# Reading a greasy patch ringed with charge: a nanobody against MreB

Some binding sites are hard because they ask for two kinds of chemistry at once. This one, on the bacterial rod shape-determining protein MreB from Pseudomonadales, has oily side chains on its helices, with acidic and basic residues set closely among them. Next to the helices runs a loop whose exposed backbone can form hydrogen bonds. A binder has to bury grease against grease, satisfy the charges nearby and meet the loop, all with one small surface.

The binder is a nanobody of 113 residues. Nothing here was measured: the structures are models, and every verdict on binding is a prediction drawn from a modelled interface.

Target sequence: MRKALTVELYVKVATDTFRISLLSEPGREQSFRSTEVFTTRRLLVGEFSIAENCLKKAIASVVGKSLIPKSVAVVIHPEEMVDGGLSQVEERIYRELCYGAGARKVALWVGKDLSPSELRKLLDKV

Starting nanobody: EVQLVESGGGVVQPGGSLRLSCVASRITNNHNIMAWYRQTPGNQRDWLATIIGPWRKFYADSVKGRFTVSRDNAKNTVYLQMNSLRPEDTALYYCRDFGDGYWGQGTLVTVSS

The two are predicted to dock like this:
Amino acid sequence: MRKALTVELYVKVATDTFRISLLSEPGREQSFRSTEVFTTRRLLVGEFSIAENCLKKAIASVVGKSLIPKSVAVVIHPEEMVDGGLSQVEERIYRELCYGAGARKVALWVGKDLSPSELRKLLDKV
Amino acid sequence: EVQLVESGGGVVQPGGSLRLSCVASRITNNHNIMAWYRQTPGNQRDWLATIIGPWRKFYADSVKGRFTVSRDNAKNTVYLQMNSLRPEDTALYYCRDFGDGYWGQGTLVTVSS
């Protein structure tokens, strides 16, 4: 798929919040706080439908409208509630969240912030 | 605060079937992430199945093809259909509201001839 037809996003997740940047514009991160609470006692994404709706709107806002349809690829990076690593269930929640919000490709990352080149390497493996 | 009540456990022969139920005692968001676990004495709880929303389901390899998770949102109930039961499935079965991390009290399943 040509680069002009694919939008690559870095999506960081924090309490009731998504912070999103285009891999092509890493210094232009946008923050989207959910109007309804989606973070619960044990899960950063505990109210799945609320988080999904918030992320869907956020991605639409960052990608914008275009006459040419665009494919969305996401690296999702939970920044909280990650001590000890993520369980199988938690990893699946994040992947399903991104797919439900409109992503076609999803890579999951936990750890320190990644550079655009590192992010692209993750997306190339999916 | 959410309280979960499991039921449907019992004694069954190998190859048999049981259906477990998990009922929330308070009204909760029907889009919550619900899961089933089981535990034998002296061991950690093993994850079995998860349901997200109305149709997203996934299973541990040990039960795939034999167990099915489902939900009835009108009744705030999650089910675990267990088929082709084996003696190693003998355990205390728990449901969990994964969003808030609450556990039920468990329901005992014994598979023996």
């Amino acid at each position: 798929m040509r680069k002009a037809l694919t939008v690559e996003l870095y999506v960081k997740v924090a309490t009731d919040t998504f912070r999103i940047s285009l891999l092509s514009e890493p210094g232009r991160e946008q923050s989207f706080r959910s109007t309804e609470v989606f973070t619960t006692r044990r899960l950063l994404v505990g109210e799945f439908s609320i988080a999904e709706n918030c992320l869907k709107k956020a991605i639409a806002s960052v990608v914008g409208k275009s006459l040419i349809p665009k494919s969305v690829a996401v690296v999702i990076h939970p920044e909280e509630m990650v001590d000890g690593g993520l369980s199988q269930v938690e990893e699946r929640i994040y992947r399903e969240l991104c797919y439900g919000a409109g992503a076609r490709k999803v890579a999951l990352w936990v750890g320190k912030d990644l550079s655009p080149s590192e992010l692209r390497k993750l997306l190339d493996k999916v | 605060e959410v309280q979960l009540v499991e039921s449907g456990g019992g004694v069954v022969q190998p190859g048999g079937s049981l259906r477990l139920s998990c009922v929330a005692s308070r009204i909760t968001n029907n889009h919550n992430i619900m899961a089933w676990y089981r535990q034998t004495p002296g061991n950690q709880r093993d994850w079995l199945a998860t349901i997200i929303g109305p149709w997203r389901k996934f299973y541990a390899d040990s039960v795939k093809g034999r167990f099915t998770v489902s939900r009835d949102n009108a009744k705030n109930t999650v089910y675990l259909q267990m088929n082709s039961l084996r003696p190693e499935d003998t355990a205390l079965y728990y449901c969990r509201d994964f969003g808030d991390g609450y556990w039920g009290q468990g329901t005992l399943v014994t598979v023996s001839s």

Residues are numbered sequentially along each chain, not by an antibody scheme.

On the target, F48, V89 and I93 form the oily part of the site, with E52, E90, R92 and E96 around them. The loop runs from T40 to E47. In the starting model, the binder's I33 (CDR1) and I52 (CDR2) sit against F48 and I93. Its R56 (CDR2) forms salt bridges with E52 and E96, F58 (CDR2) lies on R92, and W47 (framework) covers V89. From CDR3, F98 reaches L43 and V89, while the backbones of G99 and D100 hydrogen-bond to T40 and R41. Each step below changes the running best, which at first is this starting design.

**Step 1.** The swap is I to T at position 52, in CDR2. Its predicted annotation is strongly affinity-reducing, so the starting design remains the running best. I52 rests on the target's F48 and I93; with T52, the model finds no reliable placement for the binder. A likely reason is that threonine is smaller and more polar, a weaker partner for two oily residues.

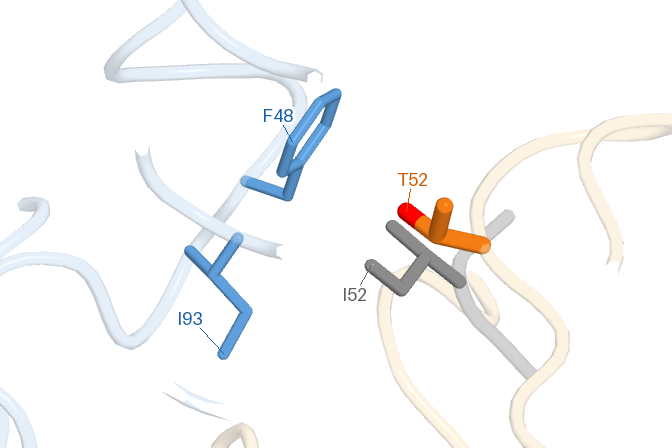
I to T at position 52, with target residues F48 and I93; the old side chain is gray, the new one orange and the target blue. These views use one predicted model apiece and draw its polar contacts as dashes; the description keeps to bonds found in a majority of the models.

**Step 2.** Four swaps come together: I to L at position 52, R to Y at 56, F to R at 58 and G to R at 99. This variant of the binder is predicted to lose a great deal of affinity, and the running best is unchanged. The swaps touch the oily contact at I52, the salt bridges of R56, the packing of F58 on R92 and the glycine whose backbone bonds to T40. No dependable pose emerges, and the blame can't be divided. One plausible contributor is R58, which would bring positive charge towards the target's own R92.

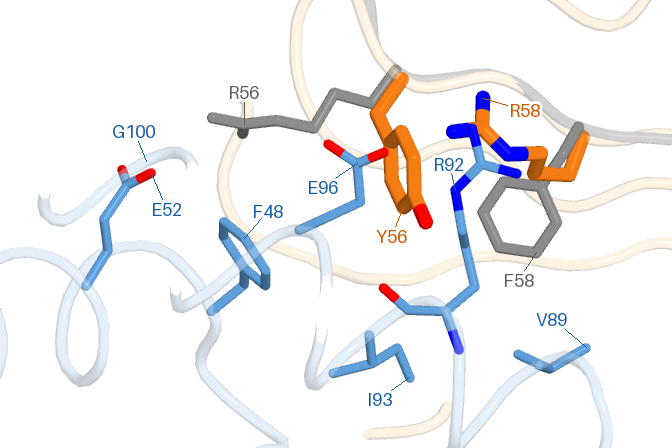
R to Y at position 56 and F to R at position 58, laid onto the earlier design's pose, with target residues F48, E52, V89, R92, I93, E96 and G100.

**Step 3.** D to G at position 100, in CDR3, when compared with the running best, is predicted to produce equivalent binding. The running best stays as it was. D100 bonds through its backbone to the target's R41. G100 only grazes R42, and the binder's R96 no longer sits near R42, where two positive charges had faced each other. Losing one contact and easing one repulsion may roughly cancel.

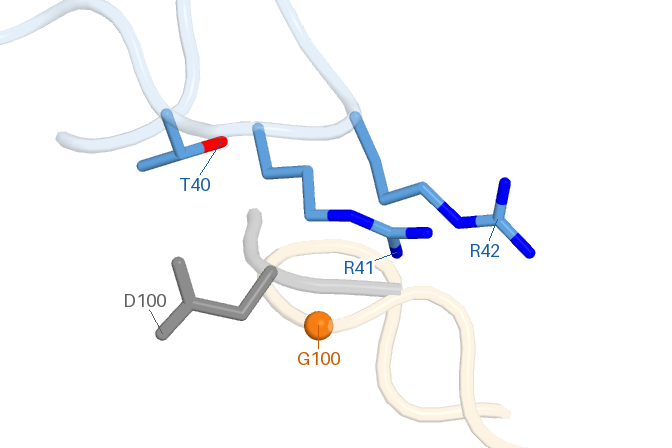
D to G at position 100, with target residues T40, R41 and R42.

**Step 4.** The same position changes again, this time D to N at 100. Its predicted annotation is strongly affinity-enhancing, and N100 is carried forward in the new running best. The backbone bond to R41 gives way to light contacts with T40, R42 and E47. Asparagine is about the size of aspartate but carries no charge. Charge removal alone is a poor explanation, since glycine removes it too without a predicted gain, and the modelled contacts don't account for so large an effect.

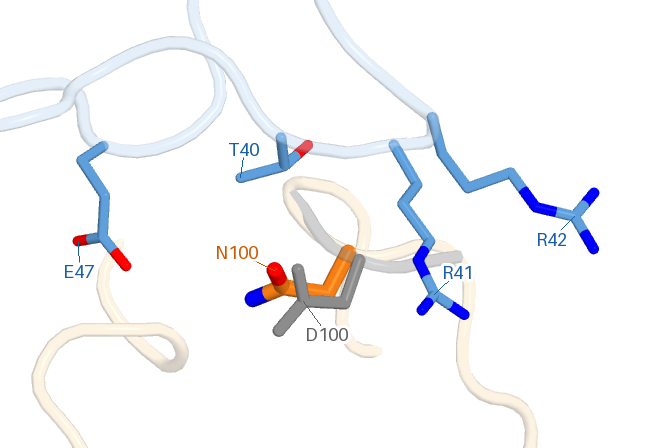
D to N at position 100, with target residues T40, R41, R42 and E47.

**Step 5.** Two swaps are made, N to Y at position 30 in CDR1 and R to H at position 56 in CDR2. The variant is predicted to lose much of its affinity and is not carried forward. N30 has only a light touch on E47, whereas R56 lies on F48 and pairs with E52 and E96. The new pose can't be trusted, and the two effects can't be separated. Still, histidine is shorter than arginine and usually carries less positive charge, so it may serve the two acids less well.

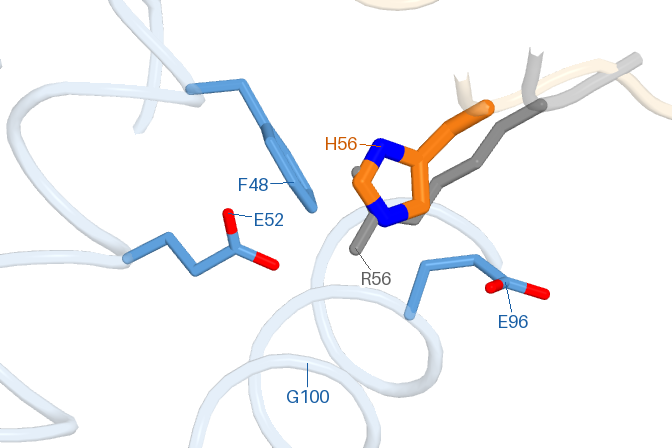
R to H at position 56, with target residues F48, E52, E96 and G100.

**Step 6.** Four swaps arrive together: F to P at position 58, F to V at 98, G to H at 99 and N to Y at 100. Compared with the running best, they are predicted to produce much looser binding, and the running best holds. In that design F58 covers V89 and R92, and F98 spreads over L43, V89, E90 and I93. The set removes both aromatic rings, and the model no longer settles on an interface. Lost oily surface is a reasonable suspect, but no single swap can be singled out.

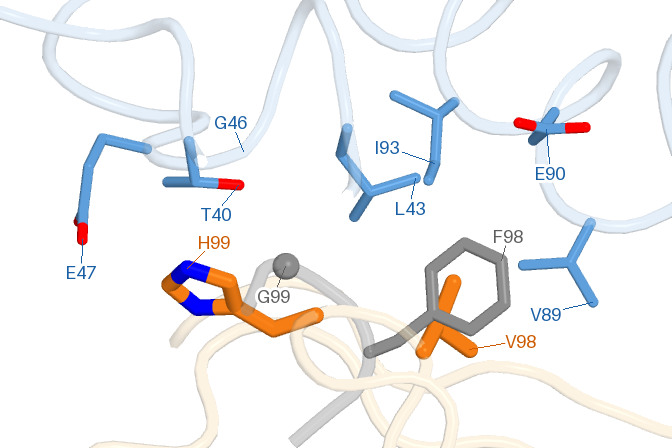
F to V at position 98 and G to H at position 99, with target residues T40, L43, G46, E47, V89, E90 and I93.

**Step 7.** Another four: I to D at position 33, T to D at 50, F to N at 58 and F to M at 98. The predicted annotation is strongly affinity-reducing, and the running best is kept. I33 sits against F48 and I93, T50 brushes V89, and both phenylalanines lie on the oily patch. The variant has no reliable pose. Placing a charged aspartate where I33 meets two oily residues probably hurts, though its share of the loss is unknown.

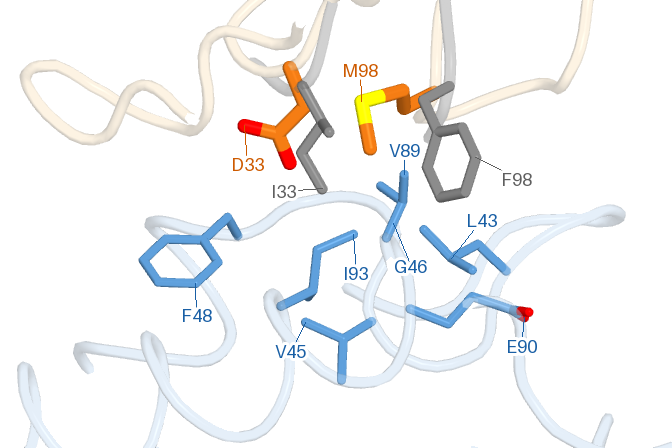
I to D at position 33 and F to M at position 98, laid onto the earlier design's pose, with target residues L43, V45, G46, F48, V89, E90 and I93.

**Step 8.** This step pairs F to H at position 58 with N to D at position 100. The variant is predicted to lose a large amount of affinity, so neither swap is kept. D100 is the starting residue, already predicted to be much weaker than N100 in step 4, so its return could explain much of the loss. H58, more polar than phenylalanine, may also suit V89 less well, but this pair can't show that.

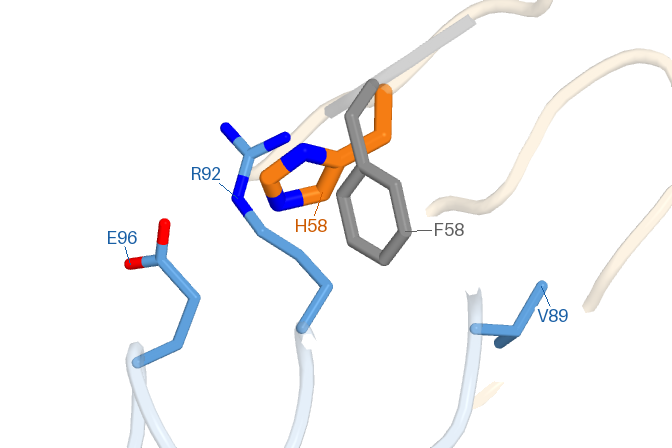
F to H at position 58, laid onto the earlier design's pose, with target residues V89, R92 and E96.

**Step 9.** G to S at position 99, in CDR3, is predicted to produce probably looser binding than the running best, which stays in place. The verdict carries some doubt. The backbone bond to T40 survives, and the serine side chain adds a hydrogen bond to the backbone of G46 while resting against it. On contacts alone this looks like a gain, so they don't explain the result.

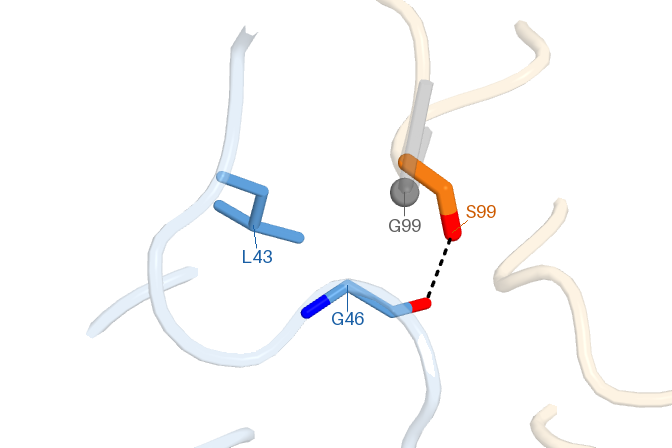
G to S at position 99, with target residues L43 and G46.

**Step 10.** R to Y at position 56 is now tried alone. The predicted annotation is strongly affinity-reducing, and R56 stays. Arginine here lies on F48 and forms salt bridges with E52 and E96. Tyrosine could offer an aromatic ring to F48, but it has no positive charge for the two acids, which is the likely reason that no trustworthy pose appears.

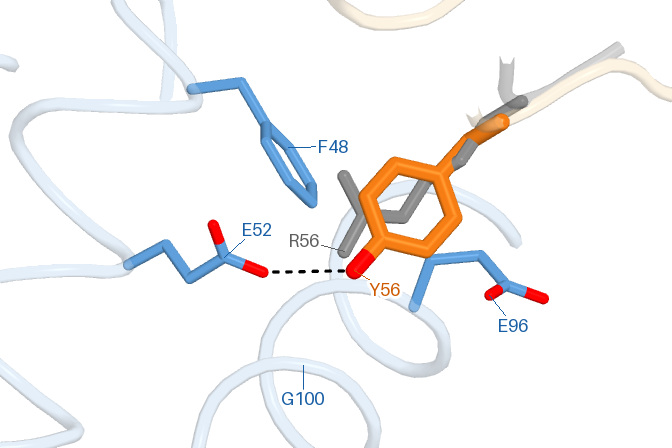
R to Y at position 56, with target residues F48, E52, E96 and G100.

**Step 11.** F to D at position 58 is also a single swap. This variant is predicted to lose much affinity, and F58 stays. Phenylalanine covers V89 and R92. Aspartate might attract R92, but it is small and charged, a poor match for oily V89. The model gives no firm placement, so any new contact is unknown.

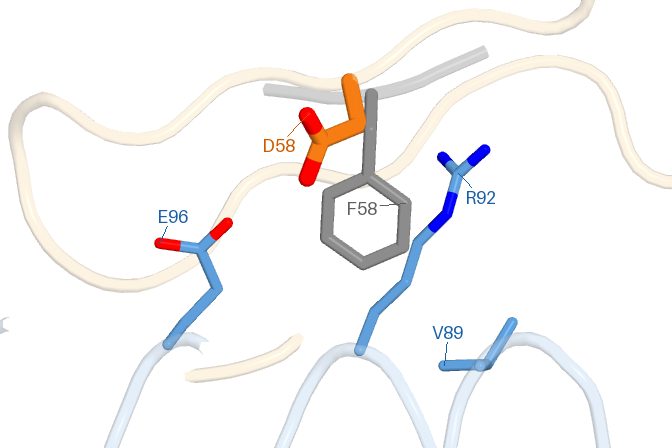
F to D at position 58, with target residues V89, R92 and E96.

**Step 12.** N to Y at position 29 in CDR1 joins R to Y at position 56. Compared with the running best, the pair is predicted to produce far looser binding and is dropped. N29 only grazes E47. Since R to Y at 56 alone gave a similarly large predicted loss in step 10, it is enough to account for this one, and the effect of Y29 remains unknown.

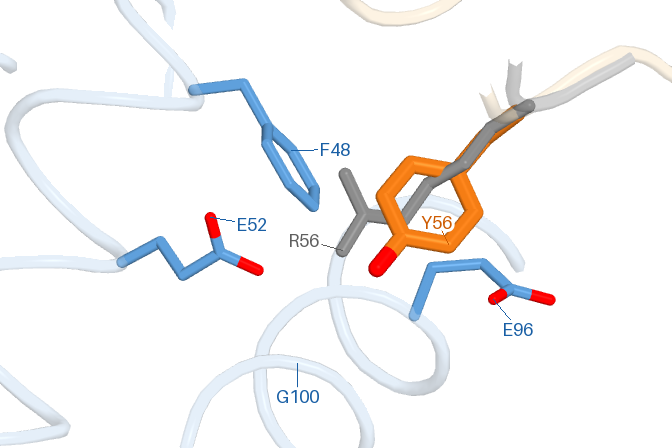
R to Y at position 56, with target residues F48, E52, E96 and G100.

**Step 13.** G to T at position 53 in CDR2 is combined with G to S at position 99. The predicted annotation is affinity-enhancing, a plain gain, and both swaps enter the running best. T53 lightly touches S49. S99 keeps its backbone bond to T40 and its side-chain bond to the backbone of G46, and its backbone now also bonds with those of R42 and L43. N100 gains backbone and side-chain hydrogen bonds to R41. Serine alone was predicted to be probably worse, so the threonine seems to matter beside it, though its faint contact doesn't show how.

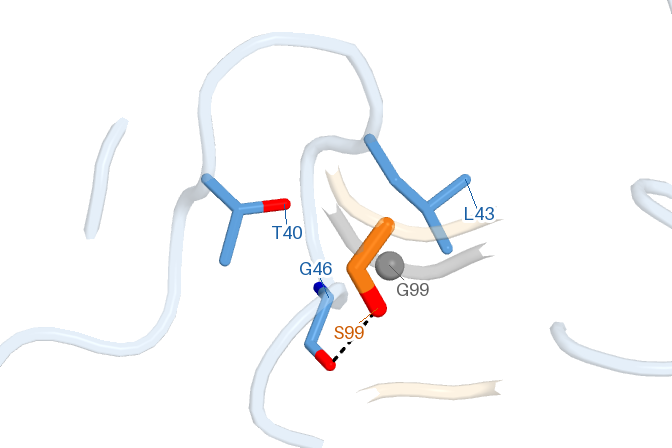
G to S at position 99, with target residues T40, L43 and G46.

**Step 14.** N to S at position 100 tests the asparagine again. The variant is predicted to lose a great deal of affinity, so N100 remains. N100 bonds to R41 through both backbone and side chain; S100 has only a backbone bond to R42. S99 also loses its backbone bonds with R42 and L43, while N29 gains a hydrogen bond to E47. Serine's shorter side chain probably can't replace what asparagine does at R41.

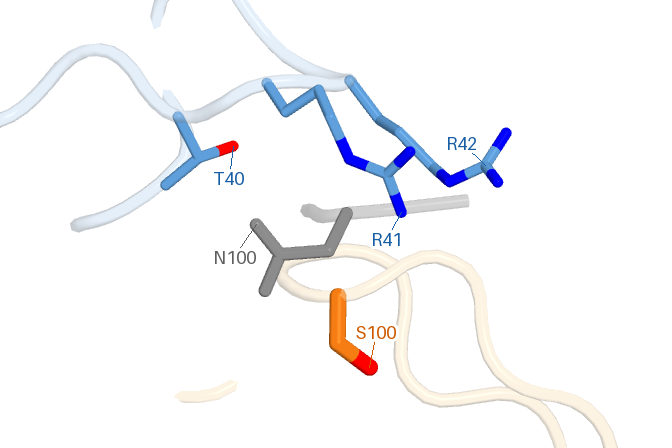
N to S at position 100, with target residues T40, R41 and R42.

**Step 15.** Four swaps come together: N to K at position 29 and N to R at 30 in CDR1, then P to E at 54 and K to I at 57 in CDR2. Compared with the running best, they are predicted to produce tighter binding, a plain gain, and all four are carried forward. None of the new residues holds a steady contact with the target, and N30's light touch on E47 disappears. The one recorded gain is that I52 now rests on I93. That doesn't show which swap helps, or why.

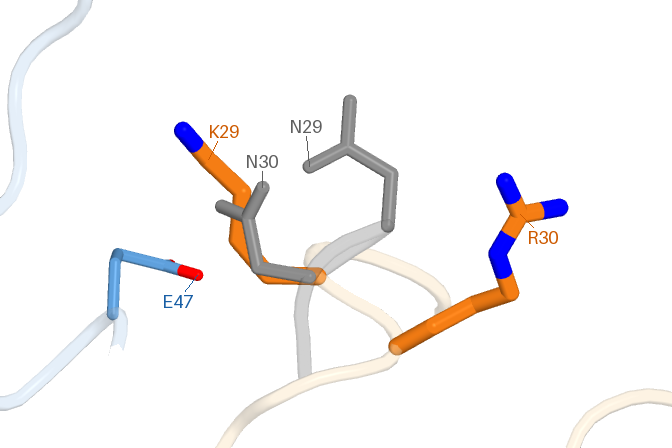
N to K at position 29 and N to R at position 30, with target residue E47.

**Step 16.** The swap is H to L at position 31, in CDR1. Its predicted annotation is affinity-neutral, so H31 stays in the running best. Histidine only brushes G46 and E47, and leucine has no steady contact at all. With so little at stake in either model, a small effect makes sense.

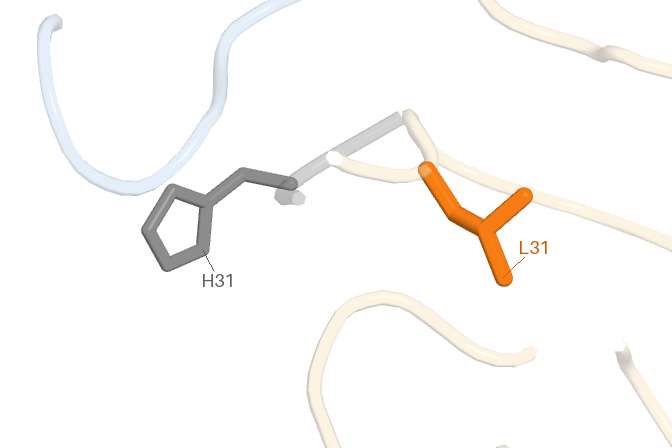
H to L at position 31, with the old binder laid onto the new pose; no target residue is close enough to be drawn.

The best design overall is therefore the one from step 15, predicted to bind far better than the start. It carries N100, T53, S99, K29, R30, E54 and I57.

Final nanobody: EVQLVESGGGVVQPGGSLRLSCVASRITKRHNIMAWYRQTPGNQRDWLATIITEWRIFYADSVKGRFTVSRDNAKNTVYLQMNSLRPEDTALYYCRDFSNGYWGQGTLVTVSS

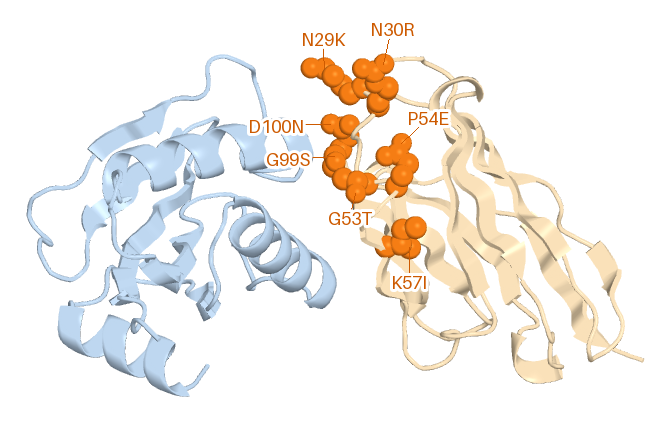
The whole final complex, with the target in pale blue, the binder in pale orange and the side chains that differ from the start as orange spheres.

**What this target wants from a binder**

The predictions favor an oily core with one well-placed positive charge. I33 and I52 should stay oily to meet F48 and I93. Threonine at 52 is predicted to fail on its own; leucine there and aspartate at 33 were seen only within failing groups. Position 58 favors phenylalanine over V89 and R92: aspartate fails alone, and arginine, proline, asparagine and histidine appear only in failing combinations. F98 also looks worth keeping on V89, E90 and I93, though valine and methionine were never tested alone. W47 and T50 add contact with V89 in the final model.

Position 56 favors arginine, which can lie on F48 and pair with E52 and E96. Tyrosine is predicted to be much worse alone, and histidine fared badly alongside another swap.

At the loop, position 100 favors asparagine. Aspartate and glycine are predicted to be much weaker in the early background, and serine is much weaker in the later one. Serine at 99 is favored only together with threonine at 53, so the two are best treated as a pair. Position 31 tolerates either histidine or leucine. The changes at 29, 30, 54 and 57 are favored as a set, with no individual credit established.

Above all, the models advise against putting polar or charged side chains on the oily patch, or giving up the positive charge that faces E52 and E96.